User: The target is ribosomal protein eL14 from Methanococcus maripaludis: MAAIEVGRVCIKTLGREAGNTCVIVEVLDKNFVVIDGSVKRRRCNLKHVEPTDKKVDLEKAASTEEVKLALDAAGLL

The starting antibody Fv is: VH: EVQLVQSGAEVKKPGSSVKVSCKASGGTFSNYRISWVRQAPGQGLEWMGGISFVLGTANYAQKFQGRVTITADESTSTAYMELSSLRSEDTAVYYCARFVVSGETRWIWGQGTLVTVSS VL: NFMLTQPHSVSESPGKTVTISCTRSSGSIESLLIYWYQQRPGSAPTTVIYRNNKRASGVPDRFSGSIDSSSNSASLTISGLKTEDEADYYCQSLDFSLHHWVFGGGTKLTVL

Predicted complex (target, then binder):
């Protein structure tokens, strides 16, 4: 099972951005994370993302630009 | 640690094609975008295009669209760049490179492949 | 899409300070992550600055990077200039909308 953690690559499953690749940039609590990537950076319920087996390295306080760079370098964009 | 090893130097005639290989080793094959960058003698670095091993899709700089084809063979962890309709101005060193964001961000470069186009 | 423009060459005496500029043609420099590479003849480029202002491992403290939003440019500054710093220097960034890598034209640094 893929761990819920900073750098975890996910697919958004609900809303206008469903199907888009994103990454967890912050774990808020057991139900909520902050995501970014091919989605607008936002607070998101864990029920609305599907974690993948892929992870990228992110520095603390990673900007949207740094997130997109990490995803692109990993070939995920 | 990922290493990129390229095929050897080539001498080509105008109008022909060249295909340069770039074998990736030391890392997970499916986690890379491999880019191709060339440098003509006395000139700057020029990004040509790249391929995602994850998505299997290539993208190209506008200047090279229609003349360059970038492919990958997942079974051998090898990317290829083929440039057609060669001209003398295509004489250059061709690099494959991977951009690494883990820890310290940098390009990891292949050793370069000299392609000389002359009659 | 955008271009990154660098001076063709700069020169300065040992011990002095040189600054190499990298100007974005359209759009804001603030929306980019700028990288600086050093290239000596016959070698592949090596990273000296990543993500605007961070020095790569093994790069002396006299190398620094900065962003100037008012001139829409990035700068590489080398203080205490040494003859071994004579090289070509390139800035580079990613165009995220096109997934294209954009290199500056390069700057030849001569140390006299």
């Amino acid at each position: 099972m893929a761990a819920i953690e900073v750098g975890r690559v996910c697919i958004k499953t609900l809303g206008r951005e469903a199907g888009n690749t994103c990454v967890i940039v912050e774990v808020l609590d057991k139900n909520f994370v902050v995501i970014d990537g091919s989605v607008k950076r936002r607070r998101c319920n864990l029920k609305h993302v599907e974690p993948t087996d892929k992870k990228v390295d992110l520095e603390k306080a990673a900007s949207t630009e740094e997130v997109k760079l990490a995803l692109d370098a990993a070939g995920l964009l | 640690e990922v290493q990129l090893v390229q095929s050897g130097a080539e001498v080509k005639k105008p109008g022909s094609s060249v295909k340069v290989s770039c074998k990736a080793s030391g890392g997970t094959f499916s986690n890379y975008r491999i880019s191709w960058v060339r440098q003509a003698p006395g000139q700057g670095l020029e990004w040509m295009g790249g391929i995602s091993f994850v998505l299997g899709t290539a993208n190209y700089a506008q200047k090279f669209q229609g003349r360059v084809t970038i492919t990958a063979d997942e079974s051998t962890s090898t990317a290829y760049m083929e440039l057609s309709s060669l001209r003398s101005e295509d004489t250059a060193v061709y690099y494959c490179a991977r951009f690494v964001v883990s820890g310290e961000t940098r390009w990891i470069w292949g050793q370069g492949t000299l392609v000389t186009v002359s009659s | 899409n955008f271009m990154l423009t660098q001076p063709h060459s700069v020169s300065e005496s040992p011990g002095k300070t040189v600054t190499i500029s990298c100007t974005r043609s359209s759009g804001s420099i603030e929306s980019l992550l700028i990288y600086w590479y050093q290239q000596r003849p016959g070698s592949a480029p090596t990273t000296v600055i990543y993500r605007n202002n961070k020095r790569a491992s093994g790069v002396p403290d006299r190398f620094s990077g900065s962003i100037d939003s008012s001139s829409n440019s990035a700068s590489l500054t080398i203080s205490g200039l040494k003859t071994e710093d004579e090289a070509d220097y390139y800035c580079q960034s990613l165009d995220f909308s096109l997934h294209h890598w954009v290199f500056g034209g390069g700057t030849k640094l001569t140390v006299l």

Where is the site?

Reply: It centres on the target helix spanning E65 to A74, the following G75 to L77, and nearby D57 and E59. Antibody residues carry H: or L: and are numbered sequentially along each chain; target residues have no prefix. All structures and outcomes here are computed, not measured. The parent is the best design so far.

User: Does H:R33H+H:S102R make the antibody less effective at binding?

Reply: Yes, it is predicted to be less effective. The parent's H:R33 forms a salt bridge with D72, and H:S102 hydrogen-bonds to D57. Shorter, mostly neutral histidine may lose that bridge, but the new pose is uncertain.

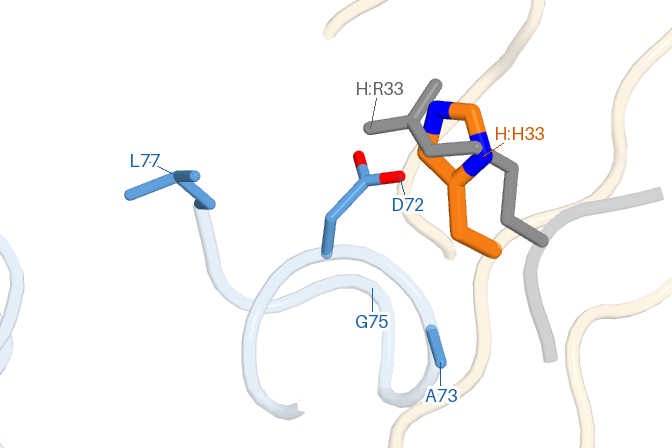
H:R33H near D72 and L77, with the old side chain gray, the new orange and target residues blue. Each close-up shows one of several predicted models, with close polar atoms joined by dashes; only those that persist from model to model count as bonds in the text.

User: How does H:R33S+L:S31H+L:F96V affect the bound state?

Reply: It is predicted to be destabilised. No reliable pose emerges, but serine removes the charge facing D72, and valine probably covers less of E65, K68 and L69 than L:F96 does.

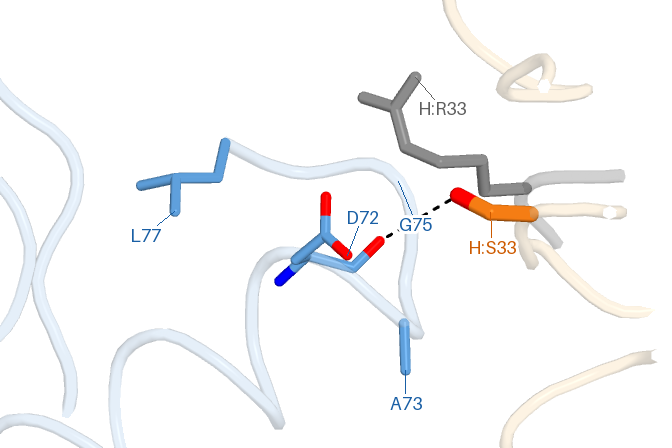
H:R33S near D72 and L77.

User: Does H:F99N+L:L94Y+L:H99N lose affinity?

Reply: Yes, predicted affinity falls. In the parent's CDR3 loops, H:F99 rests against L69, L:L94 against D72, and L:H99 hydrogen-bonds to D72. Polar asparagines and a bulkier tyrosine may spoil this fit, though their placement is unclear.

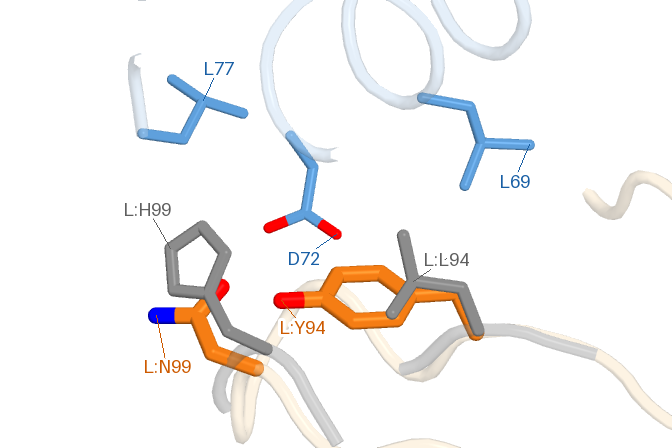
L:L94Y+L:H99N near L69, D72 and L77.

User: Does H:L55I+H:S102Y+L:S31R give better affinity than the parent?

Reply: No, predicted affinity is poorer. H:L55 and L:S31 only graze the target, so losing the H:S102 hydrogen bond to D57 is a plausible cause, with no dependable pose to confirm it.

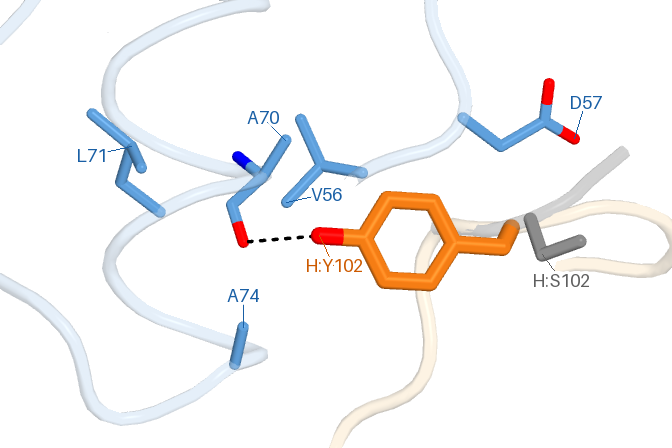
H:S102Y near D57, A70 and A74.

User: Would H:N31D+H:R33K+H:F53M bind more weakly or more strongly?

Reply: More strongly, by prediction, so it becomes the parent. In CDR-H1, H:D31 turns a glancing contact with K54 into a salt bridge. H:K33 keeps the D72 bridge and lies against G75, giving up arginine's hydrogen bonds to the target backbone. H:53 has no lasting contact either way. The added charge pair may explain the gain.

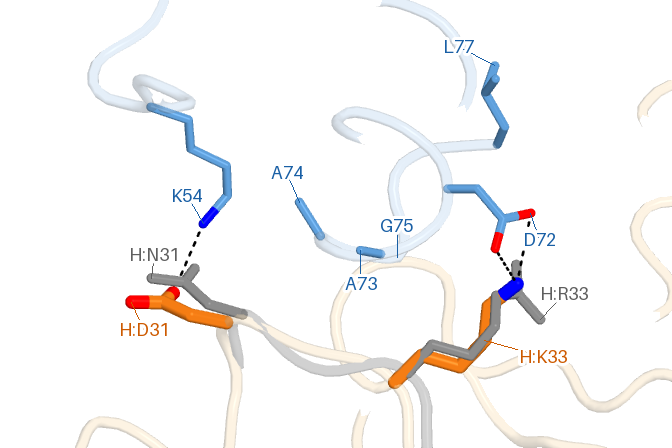
H:N31D+H:R33K near K54, D72 and G75.

User: Does H:V101I+L:S31Y+L:L33K make binding less effective?

Reply: Yes, far less effective in the prediction. The parent's H:V101 covers L69, A70 and A73, and L:L33 covers E65, E66 and L69. Lysine may suit that packing poorly despite the nearby glutamates, but the variant cannot be placed reliably.

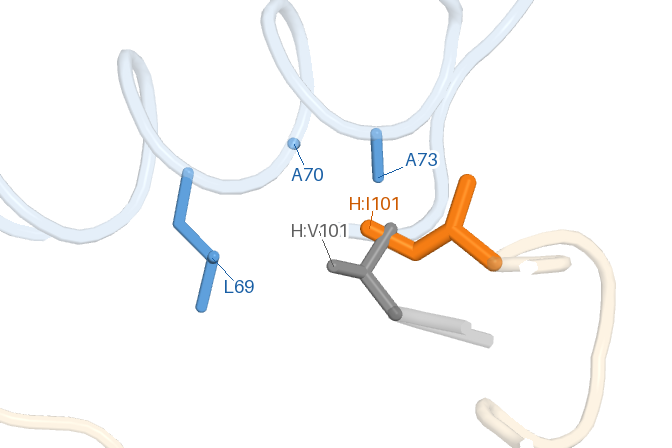
H:V101I near L69, A70 and A73.

User: What does H:V54A+H:F99L+L:S31D do to the bound state?

Reply: It destabilises the modelled complex. Alanine in CDR-H2 loses valine's packing against L76, H:L99 reaches A73 as well as L69, and L:D31 puts a negative charge near E65. The L:H99 hydrogen bond to D72 also disappears, although other bonds form.

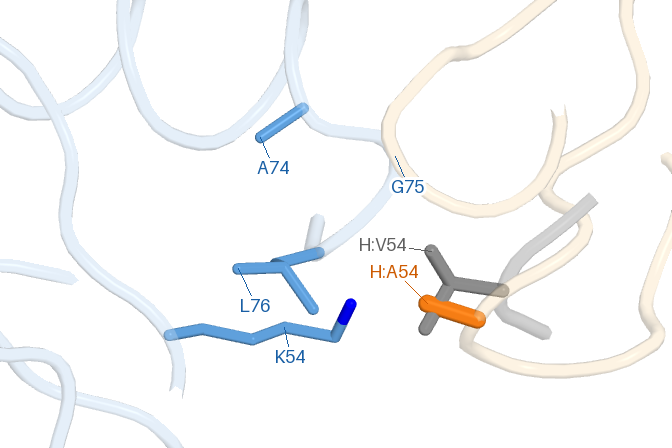
H:V54A near G75 and L76.

User: Does H:E104P+L:E30D lose affinity?

Reply: Yes, a loss is predicted. Neither position holds a steady contact before or after. Proline may reshape CDR-H3, and L:W101 loses its L69 packing, but the contacts offer no clear explanation.

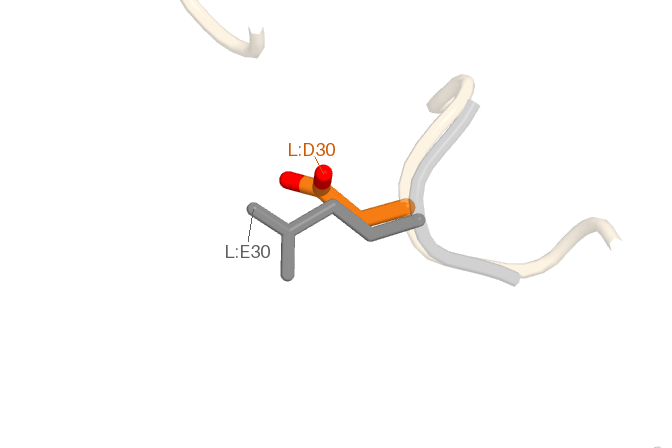
L:E30D, with no target residue close enough to draw.

User: Does H:K33W+H:S102Y+L:L33N improve on the parent's affinity?

Reply: No, predicted affinity is far poorer. The pose is doubtful, but the mutations remove the charge pairing with D72, the serine bonding to D57 and a leucine covering the helix, probably weakening several anchors together.

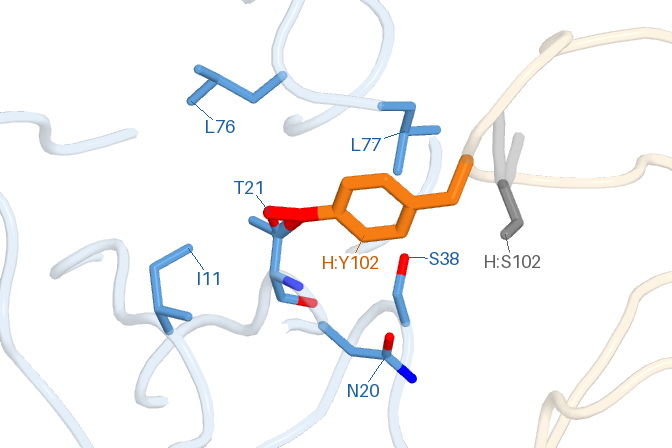
H:S102Y near I11, N20 and L76, with the old binder laid onto the new pose.

User: Would H:I34L+H:S52A+L:S31D bind more weakly or more strongly?

Reply: More weakly, the prediction suggests. H:A52 still touches G75 but lacks the hydroxyl that bonds to its backbone, a plausible cost. L:D31 again sits near E65, while H:34 makes no regular contact.

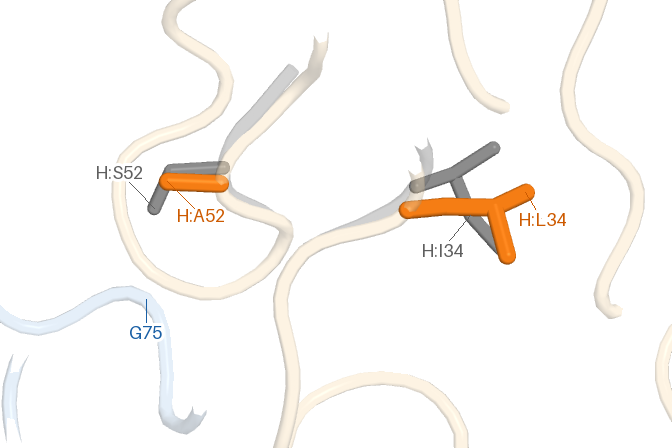
H:I34L+H:S52A shown with G75.

User: Does H:G103Y+L:F96K+L:W101Y make binding less effective?

Reply: Yes, a large loss is predicted. The parent's CDR-L3 aromatics, L:F96 and L:W101, both meet L69. Replacing them may strip its hydrophobic cover, and tyrosine may crowd H:103 near D57, though the new geometry is unresolved.

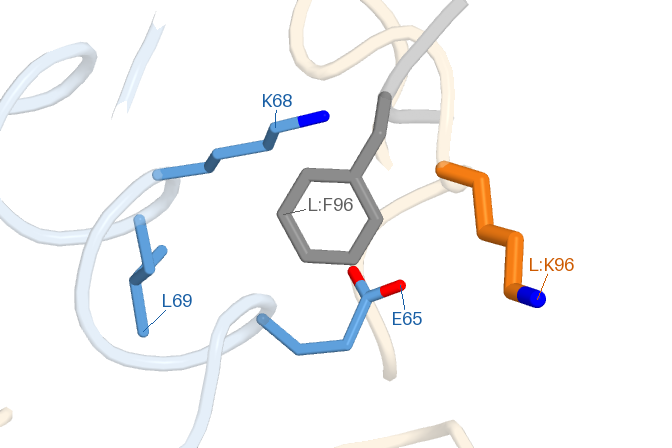
L:F96K near E65, K68 and L69.

User: How does H:F29S+H:F99L+L:S31D affect the bound state?

Reply: It is predicted to be stabilised, and this variant becomes the parent. H:L99 adds A73 to its L69 packing, and the backbones of H:Y32 and H:K33 bond to A74 and A73. L:D31 still faces a like charge, and L:H99 loses its D72 bond. H:F99L+L:S31D also appears in a losing variant with H:V54A, so the difference presumably lies in keeping H:V54, an indirect effect of H:S29, which has no stable contact, or both.

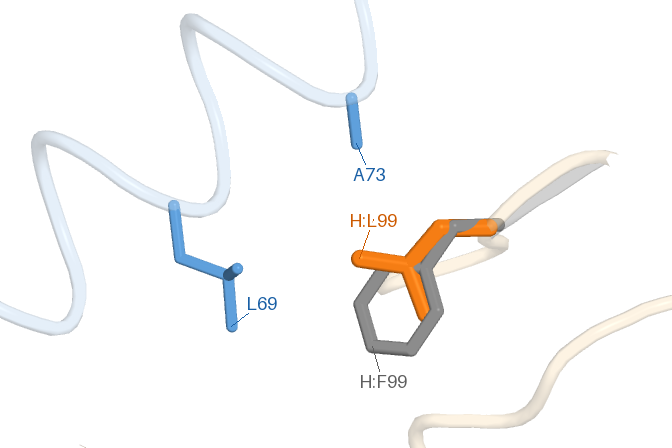
H:F99L near L69 and A73.

User: Does H:T105S+L:L98V lose affinity?

Reply: No, it gains predicted affinity and is carried forward. H:105 only brushes L69 before and after, and L:98 has no persistent contact. The H:G103 backbone now bonds to D57 and L:R51 meets L69, suggesting that the loops settle differently.

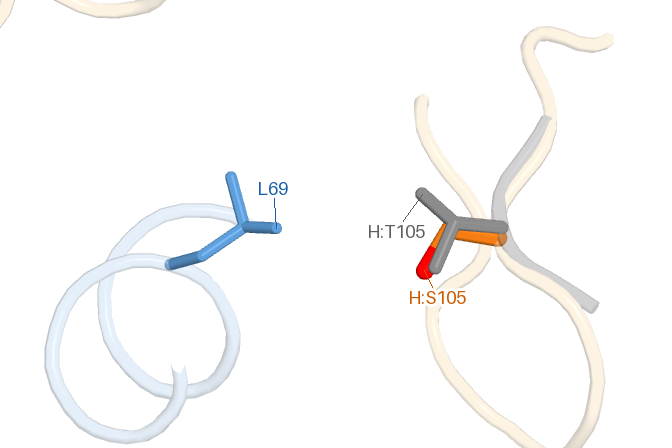
H:T105S near L69.

User: Does H:S52Y+L:D31R+L:L33K give better affinity than the parent?

Reply: No, computed affinity is far poorer, with no trustworthy pose. Positive charges might seem suited to E65 and E66, but L:L33K replaces a packing leucine, and tyrosine may not fit where H:S52 bonds to G75.

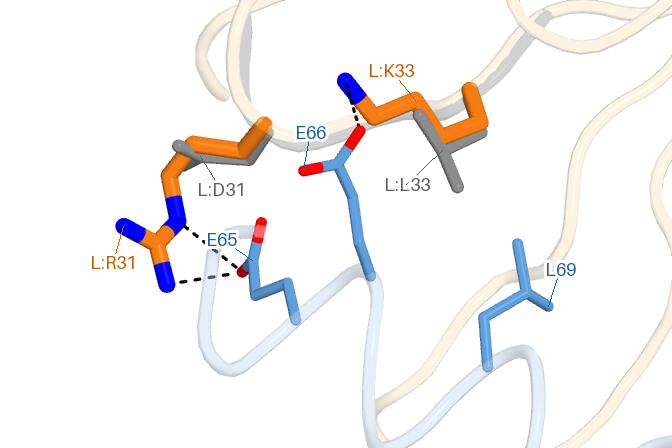
L:D31R+L:L33K with E65, E66 and L69, the old binder laid onto the new pose.

User: Would H:V101I+H:G103Y+L:W101S bind more weakly or more strongly?

Reply: Much weaker binding is expected. H:I101 keeps A70 and A73 and reaches D57, but H:Y103 loses the backbone bond to D57 and L:S101 leaves L69. L:R51 also slips off L69. These losses probably outweigh the added packing.

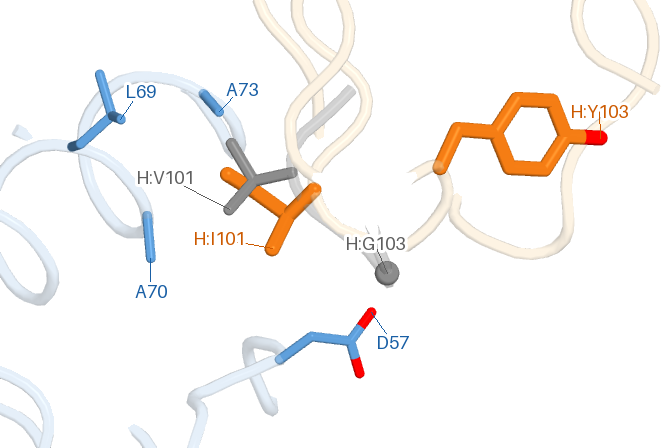
H:V101I+H:G103Y with D57, A70 and A73.

User: Does H:Y32F+H:S102Y+H:G103R make binding less effective?

Reply: Yes, less effective as modelled. H:F32 keeps its backbone bond to A74, which needs no hydroxyl. The likelier costs are that H:102 and H:103 stop hydrogen-bonding to D57 and L:R51 loses its E66 salt bridge.

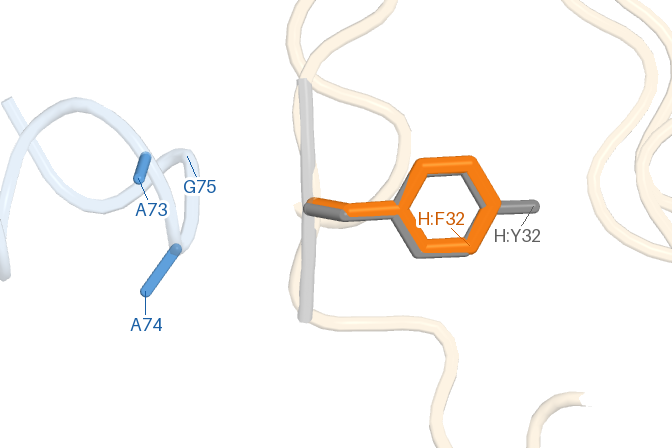
H:Y32F near A73, A74 and G75.

User: Which design comes out best?

Reply: The one carrying H:F29S+H:N31D+H:R33K+H:F53M+H:F99L+H:T105S+L:S31D+L:L98V: VH: EVQLVQSGAEVKKPGSSVKVSCKASGGTSSDYKISWVRQAPGQGLEWMGGISMVLGTANYAQKFQGRVTITADESTSTAYMELSSLRSEDTAVYYCARLVVSGESRWIWGQGTLVTVSS VL: NFMLTQPHSVSESPGKTVTISCTRSSGSIEDLLIYWYQQRPGSAPTTVIYRNNKRASGVPDRFSGSIDSSSNSASLTISGLKTEDEADYYCQSLDFSVHHWVFGGGTKLTVL

It is predicted to bind far better than the starting antibody, with moderate confidence in its interface.

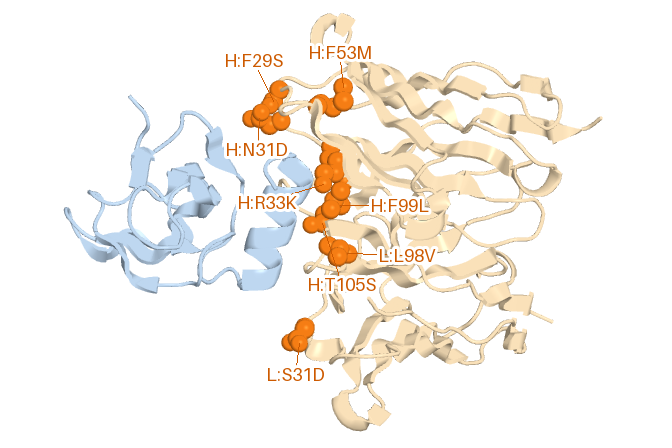
The final complex, target pale blue and binder pale orange, with side chains that differ from the start as orange spheres.

User: What does this target want from a binder?

Reply: The predictions favour hydrophobic cover over the helix: L:L33, L:Y35, L:F96, L:W101 and H:L99 around L69, and H:V101 against A70 and A73. Around that patch they favour complementary charges, pairing H:D31 with K54, H:K33 with D72 and L:R51 with E66. Small residues supply hydrogen bonds, H:S52 to G75 and both H:S102 and H:G103 to D57, while aliphatic H:V54 and H:L55 cover G75 and L76.

They disfavour bulky residues at H:52, H:102 and H:103, losing the positive charge at H:33, and polar or smaller replacements for L:L33, L:F96 and L:W101. Because the mutations come in groups, each of these preferences is an inference.